# Shaping a minibinder for a clostridial multidrug transporter

The target was a protein from Clostridia annotated as a multidrug transporter, possibly just one domain of it. Its largely helical binding site combined hydrophobic side chains with charged neighbours, and a 93-residue minibinder faced it with helix 3, helix 4 and their connecting loop.

Target sequence: MSVADNVKEADWRLFRSRLPIWQEAYMERLNREYIALLSGTGSASEKFWELEKRMREDKRRGGVVMRMSRSDMELNLLSLLSDGVISIADLDGFSEELREKLAFVLWGRGDWDHGDS

Starting binder: MVLKEEIIESLEKLLEQSKDNEEYSKSLRRIIKKAKKAKNDKDLKEVMKEMKDLIFYVLDDYDNDDEIREFLSDMIDFYYEYGKAIIKLIKER

Here is the predicted structure of the unmutated complex.
């Protein structure tokens, strides 16, 4: 466990302030996808039940609903990155240690996964 | 190779944490076997790539379970610590 508690406090406050903004943007994208689904081909009943299935699946993602505690912040950020809700650029303002760690884990920023650094 | 031995020891601790989930344990046992056969730092890089795959596999199922959170956090710390150490060794060649 990291003991950089002062940096973690600032990161936690920033995370709490940004999460609702990220979730709104993500759900806006989902809504556009639902509109495309309903506007596409297929019978009315097929579209209705596919939409229900999609929303049931999507609401499980952190970009739609997220159970929050300080101890979950790192994993929640990694989940949001992995789900494409946010990118590394969205972590501007977070501590350098946190950004570096998440970037390293997520894609390996290329140091060894791409053989470049 | 001191780094290899540290990696194996740490992987065995992670395996103990996973013993209640056969799927995760099976993956870790395979990864440990590969680590024990590693002959160089590039082989260790392949071990870490498999750990990365496991991390994201487990993360996809993460639903704020306390035991899974601790397991994921420990795997992420492992990957970061030893991943950076391996990269340093590779660059020094």
């Amino acid at each position: 466990m990291s003991v950089a508690d002062n940096v973690k406090e600032a990161d936690w406050r920033l995370f709490r302030s940004r999460l609702p903004i990220w979730q709104e943007a993500y759900m806006e994208r989902l809504n556009r996808e639902y509109i495309a689904l309903l506007s596409g081909t297929g019978s009315a009943s097929e579209k209705f039940w596919e939409l229900e299935k999609r929303m049931r699946e999507d609401k499980r993602r952190g970009g739609v609903v997220m159970r929050m505690s300080r101890s979950d912040m790192e994993l929640n950020l990694l989940s949001l990155l992995s789900d494409g809700v946010i990118s590394i650029a969205d972590l501007d303002g977070f501590s350098e240690e946190l950004r570096e760690k998440l970037a390293f884990v997520l894609w390996g920023r290329g140091d060894w996964d791409h053989g470049d650094s | 190779m001191v780094l290899k031995e540290e990696i194996i020891e740490s992987l065995e601790k992670l395996l103990e944490q996973s013993k209640d989930n056969e799927e995760y344990s099976k993956s870790l046992r395979r990864i440990i076997k590969k680590a024990k056969k590693a002959k160089n730092d590039k082989d260790l890089k392949e071990v870490m790539k498999e750990m990365k795959d496991l991390i994201f596999y487990v993360l996809d199922d993460y639903d704020n379970d306390d035991e899974i959170r601790e397991f994921l956090s420990d795997m992420i710390d492992f990957y970061y610590e030893y991943g950076k150490a391996i990269i340093k060794l590779i660059k020094e060649r």

All structures were computed, and every verdict on binding is a prediction from a modelled interface, not a measurement. Residues below belong to the binder unless identified as the target's.

## Variant 1

The mutations p.Lys49His, p.Tyr62Met and p.Leu72Lys were together predicted to be neutral, so the starting design stayed. In the loop, Tyr62 had hydrogen-bonded to target Asp72 and touched target Leu75. Methionine lay against target Arg60 and Arg61 instead, perhaps compensating, while Lys72 still reached target Leu75.

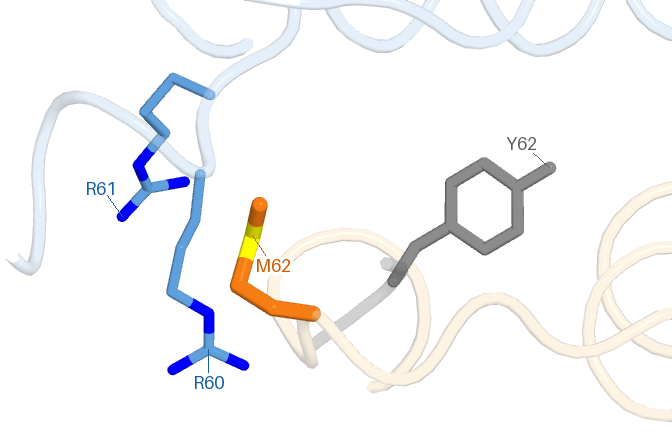
p.Tyr62Met near target Arg60 and Arg61 (blue), with the old side chain (gray) overlaid on the new pose and the new side chain in orange. The close-ups each come from a single predicted structure, whose polar contacts are dashed; some don't hold up in repeat predictions, and the text doesn't count them.

## Variant 2

Changing helix 3 with p.Lys45His, p.Met48Ile and p.Lys49His left expected affinity about level, and the set was not kept. Positions 45 and 48 both let go of target Trp112, suggesting that those contacts contributed little.

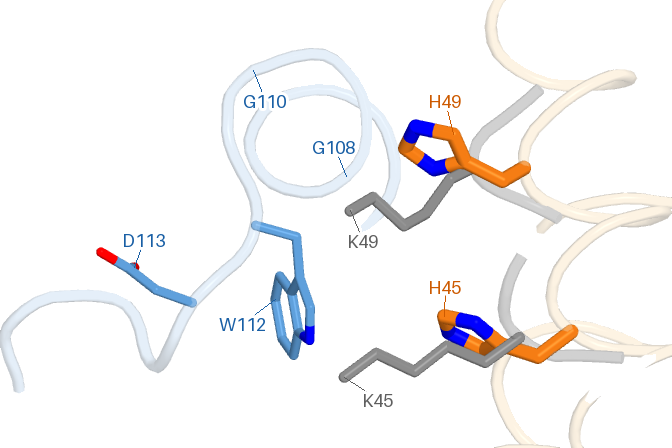
p.Lys45His and p.Lys49His, shown with target Trp112 and Asp113.

## Variant 3

The combination of p.Leu59Phe, p.Asn64Asp and p.Lys91Asn underperformed the starting design in silico. Phe59 retained leucine's contacts with target Leu78 and Ser79, but its bulk may have disturbed helix 3: Phe56 lost target Leu78 and Ser82, and Asp60 lost its salt bridge to target Arg61. Position 64 also disengaged from target Arg67.

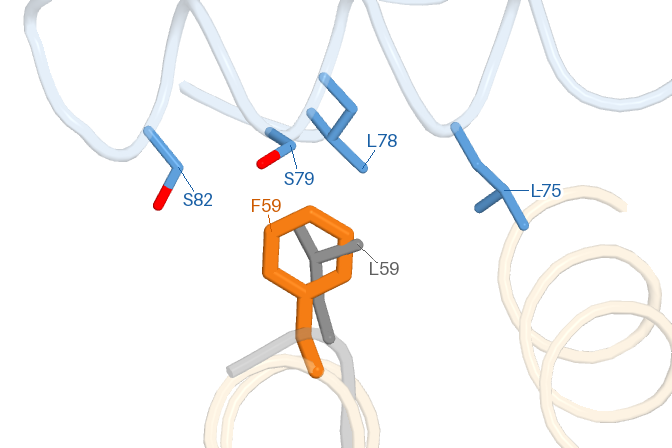
p.Leu59Phe with target Leu75, Leu78, Ser79 and Ser82.

## Variant 4

Together, p.Phe56Trp, p.Tyr79Val and p.Tyr80Asp gave a large predicted loss. The helix 4 tyrosines had between them covered target Lys101, Phe104, Val105 and Trp112. Their smaller replacements held steadily only to the lysine, so lost hydrophobic burial is a likely cause. Trp56 also gave up target Leu78.

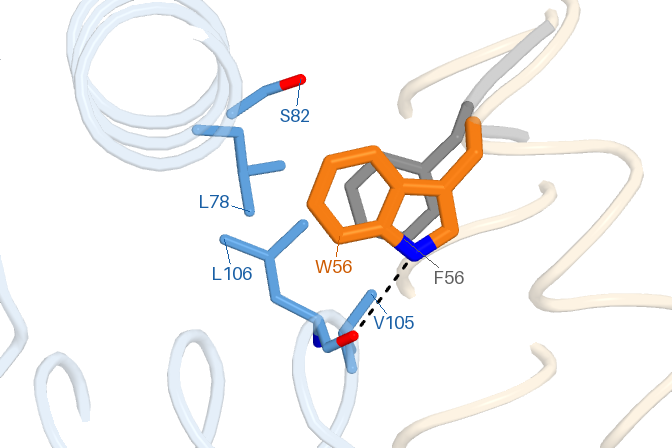
p.Phe56Trp with target Leu78, Ser82, Val105 and Leu106.

## Variant 5

With p.Lys52Asn, p.Asp63Gln and p.Asn64Asp, the variant was expected to be a stronger binder and became the best design so far. Lys52 in helix 3 had hydrogen-bonded to the backbone of target Trp107. The shorter asparagine bonded to the backbone of target Val105 and Arg109 and nestled against target Gly108. Since Gln63 and Asp64 made little contact, position 52 is the likeliest contributor, though it was not tested alone.

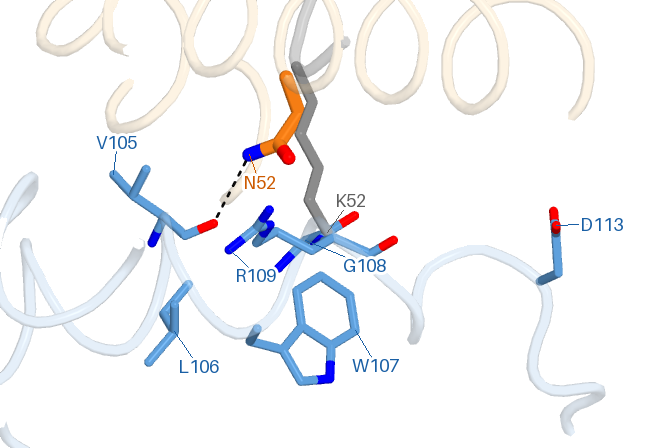
p.Lys52Asn with the target stretch from Val105 to Arg109.

## Variant 6

Added to variant 5, p.Phe56Gln, p.Asp64Gln and p.Gly83Leu were predicted to be deleterious. Phe56 had sat among target Leu78, Ser82, Val105, Leu106 and Arg109, a largely hydrophobic patch that polar glutamine only grazed. Leu83 reached target Phe104 and Trp112, apparently without making up the difference.

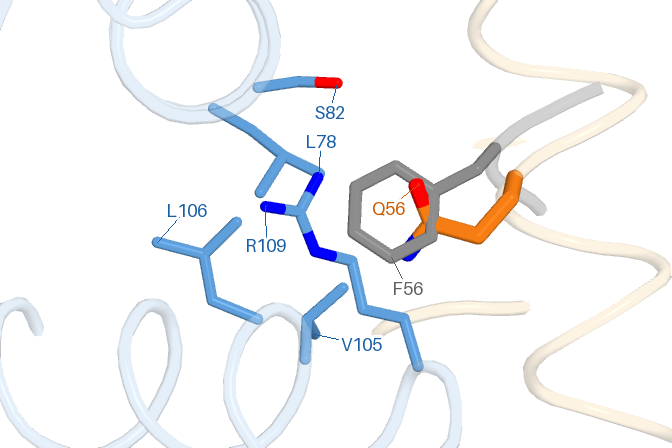
p.Phe56Gln with target Leu78, Ser82, Val105, Leu106 and Arg109.

## Variant 7

Introducing p.Ile55Gln, p.Phe56Tyr and p.Arg69Leu was expected to reduce affinity. Tyr56 gained a hydrogen bond to the backbone of target Val105 but left target Leu78 and Leu106. On helix 4, uncharged Leu69 could not maintain arginine's salt bridge to target Asp72. Either loss could have mattered.

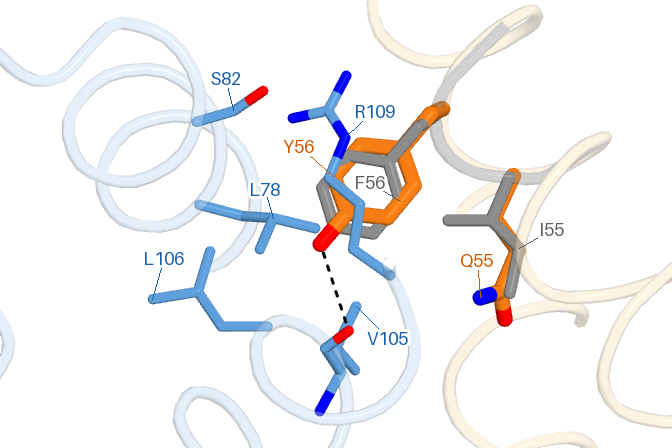
p.Phe56Tyr and p.Ile55Gln with target Leu78, Ser82, Val105 and Arg109.

## Variant 8

The variant carrying p.Lys45Leu, p.Gly83Trp and p.Lys84Leu underperformed variant 5 in silico. Leu84 stayed against target Phe104, but Trp83 found no stable partner, and positions 45, 48 and 79 all lost target Trp112. Replacing tiny glycine with a large ring may have prevented a close fit at this end.

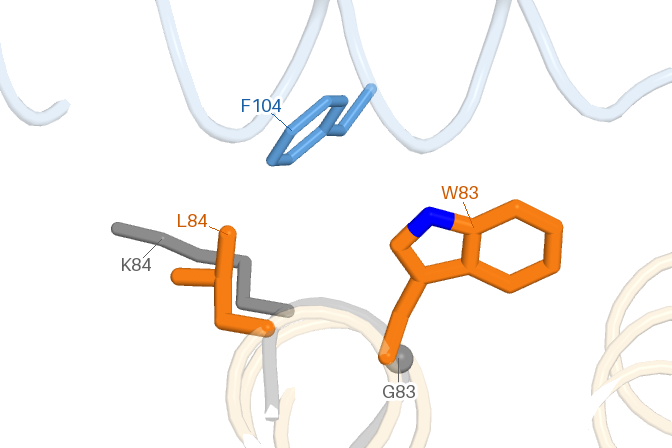
p.Lys84Leu and p.Gly83Trp with target Phe104, the old binder overlaid on the new pose.

## Variant 9

For p.Asp64Asn, p.Tyr79Trp and p.Ile90Glu, the prediction was neutral, leaving variant 5 in place. Trp79 gave up tyrosine's hydrogen bond to target Trp112 but still covered that residue and target Phe104 and Val105. Aromatic coverage here may count for more than the hydroxyl group.

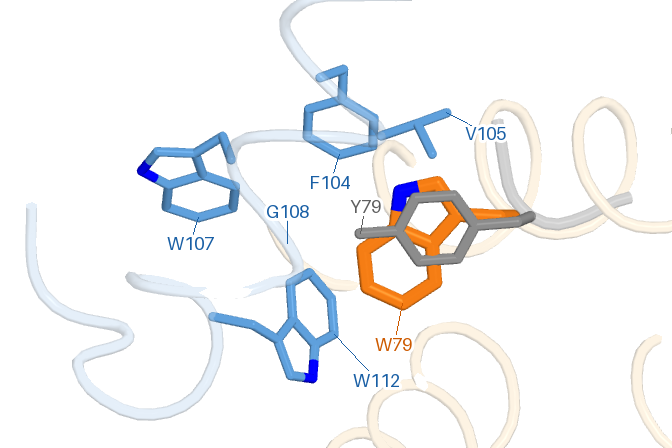
p.Tyr79Trp with target Phe104, Val105, Gly108 and Trp112.

## Variant 10

Bearing p.Ile55Arg, p.Phe56Arg and p.Leu59Phe, this variant was expected to be a much weaker binder. Arg56 abandoned phenylalanine's hydrophobic contacts and placed a positive charge beside target Arg109, probably adding repulsion to poor packing. Arg55 reached target Val105, but Asn52 lost its hold on target Val105 and Gly108.

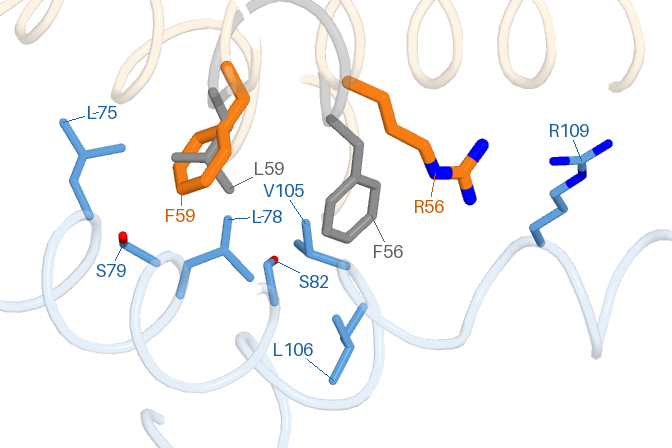
p.Leu59Phe and p.Phe56Arg with target Leu78, Ser79, Val105 and Arg109.

## Variant 11

Combining p.Asp64Tyr, p.Lys84Arg and p.Ile87Lys produced a predicted gain over variant 5, making this the best design so far. Asp64 had merely brushed target Arg67. Tyrosine rested against target Arg67 and Asp72 and hydrogen-bonded to that arginine's backbone and to target Asn76, plausibly anchoring the loop. On helix 4, Arg84 kept target Phe104, while Lys87 left it but retained target Trp107 and Trp112. Any of the three mutations may have contributed.

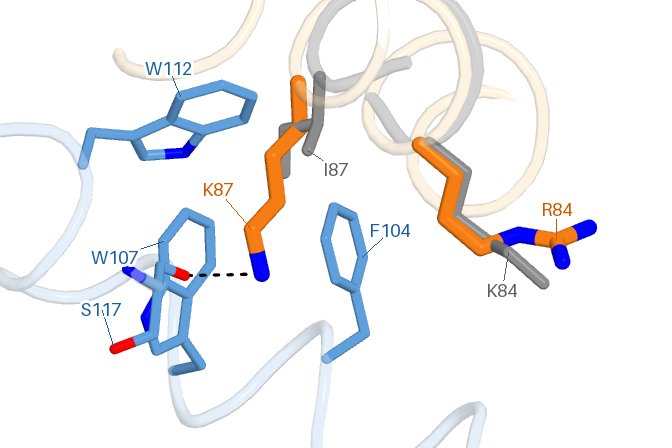
p.Ile87Lys and p.Lys84Arg with target Phe104, Trp107 and Trp112.

## Variant 12

Built on variant 11, the set p.Phe56Met, p.Tyr64Trp and p.Arg84Glu was expected to reduce affinity. Of phenylalanine's partners, Met56 kept only target Arg109, suggesting that hydrophobicity alone was not enough. Trp64 shifted to target Leu75 and Ser79, forfeiting tyrosine's hydrogen bonds, while Glu84 still touched target Phe104.

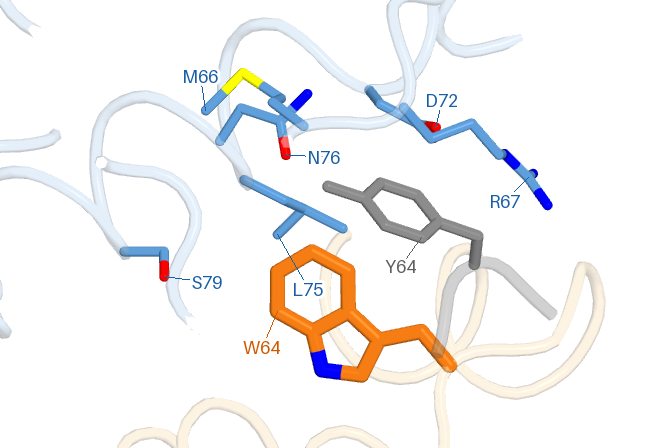
p.Tyr64Trp with target Arg67, Asp72, Leu75, Asn76 and Ser79.

## Variant 13

The mutations p.Phe56Trp, p.Leu59Tyr and p.Ser73Asp amounted to a predicted loss. Trp56 kept all of phenylalanine's partners, so its own contacts did not explain the result. However, Asp73 sat near the like-charged target Glu74, Asp60 lost its salt bridge, and Tyr64 lost its hydrogen bonding to target Arg67. Repulsion or crowding may have shifted the binder.

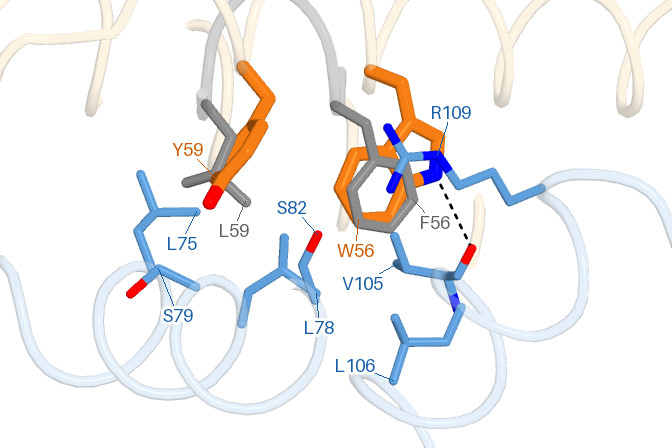
p.Phe56Trp and p.Leu59Tyr with target Leu78, Ser79, Val105 and Leu106.

## Variant 14

With p.Tyr62Lys, p.Tyr64Asp and p.Arg69Lys, the design roughly matched variant 11 in silico and did not replace it. The loop tyrosines' hydrogen bonds disappeared, but Asp64 formed a salt bridge to target Arg67 and Lys69 preserved the one to target Asp72. Charge pairing seemed to offer another way of holding this region.

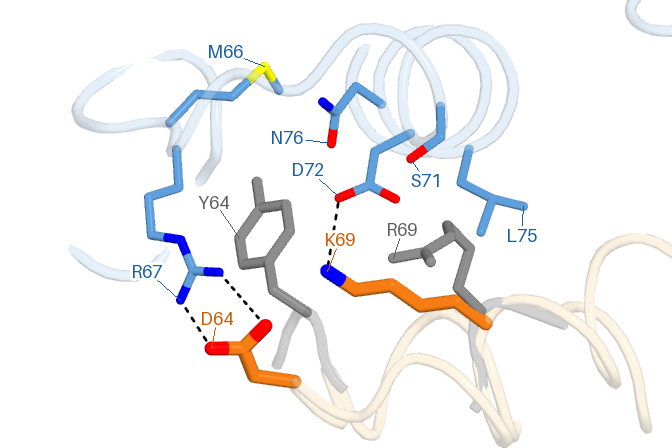
p.Arg69Lys and p.Tyr64Asp with target Arg67, Asp72, Leu75 and Asn76.

## Variant 15

Jointly, p.Leu59Phe, p.Asp60His and p.Tyr64Pro were predicted to be deleterious. His60 did not reproduce the salt bridge to target Arg61, and proline, which lacks both a hydroxyl and a backbone NH, kept none of Tyr64's interactions. Phe59 added target Ser79, seemingly too little to compensate.

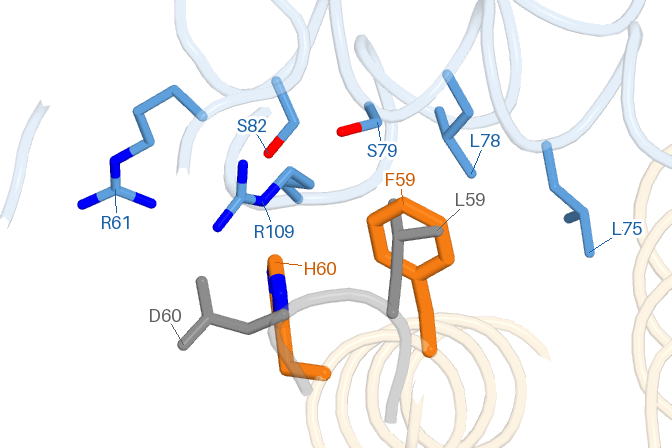
p.Leu59Phe and p.Asp60His with target Arg61, Leu75, Leu78 and Ser79.

## Variant 16

Introducing p.Leu59Lys, p.Tyr62Trp and p.Ile76Met brought no clear predicted change, and the set was not kept. Position 76 exchanged target Lys101 for target Glu74, Leu78 and Val105. Trp62 lay across target Asp72, Leu75 and Asn76, and flexible Lys59 still met target Leu78. The added packing may have offset the loss of Asp60's salt bridge.

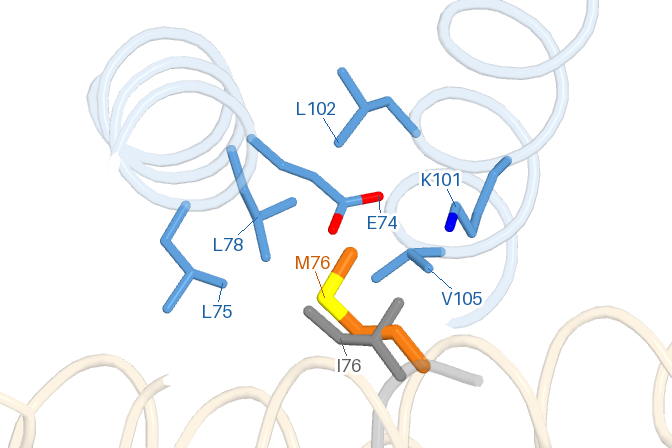
p.Ile76Met with target Glu74, Leu78, Lys101 and Val105.

## The resulting design

Variant 11 was the best overall and was expected to be a much stronger binder than the starting design. Relative to that sequence, it carried p.Lys52Asn, p.Asp63Gln, p.Asn64Tyr, p.Lys84Arg and p.Ile87Lys.

Final binder: MVLKEEIIESLEKLLEQSKDNEEYSKSLRRIIKKAKKAKNDKDLKEVMKEMNDLIFYVLDDYQYDDEIREFLSDMIDFYYEYGRAIKKLIKER

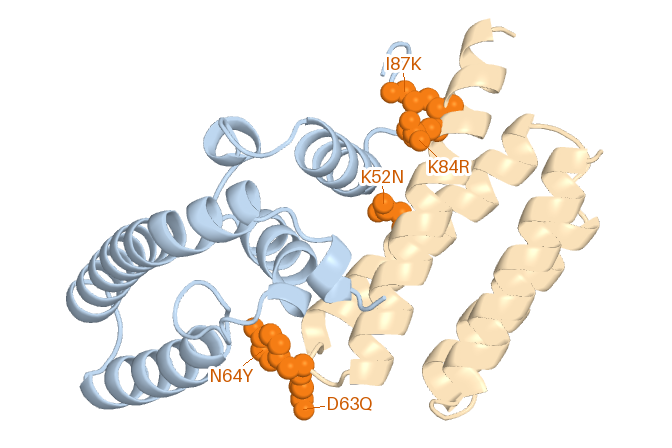
The final complex, with the target in pale blue, the binder in pale orange and side chains that differ from the start as orange spheres.

## What this target wants from a binder

Because mutations always came in groups, preferences at single positions are inferences. The predictions favored an aromatic core: phenylalanine at 56 against target Leu78 and Val105, tyrosine or tryptophan at 79 against target Phe104 and Trp112, and Tyr80 alongside. Every variant replacing Phe56 underperformed in silico, even with another aromatic.

Around that core, they favored asparagine at 52 to meet the target backbone near Val105, and a positive side chain at 69 opposite target Asp72. Tyrosine at 64 suited target Arg67 and Asn76, although a variant with aspartate there did about as well. Asp60's salt bridge to target Arg61 vanished in many predicted losses but also in a neutral variant, so it looked useful rather than essential.

The predictions argued against aromatic rings at 59, bulky replacements for Gly83, small residues at 79 and 80, and new like charges facing target Arg109 or Glu74.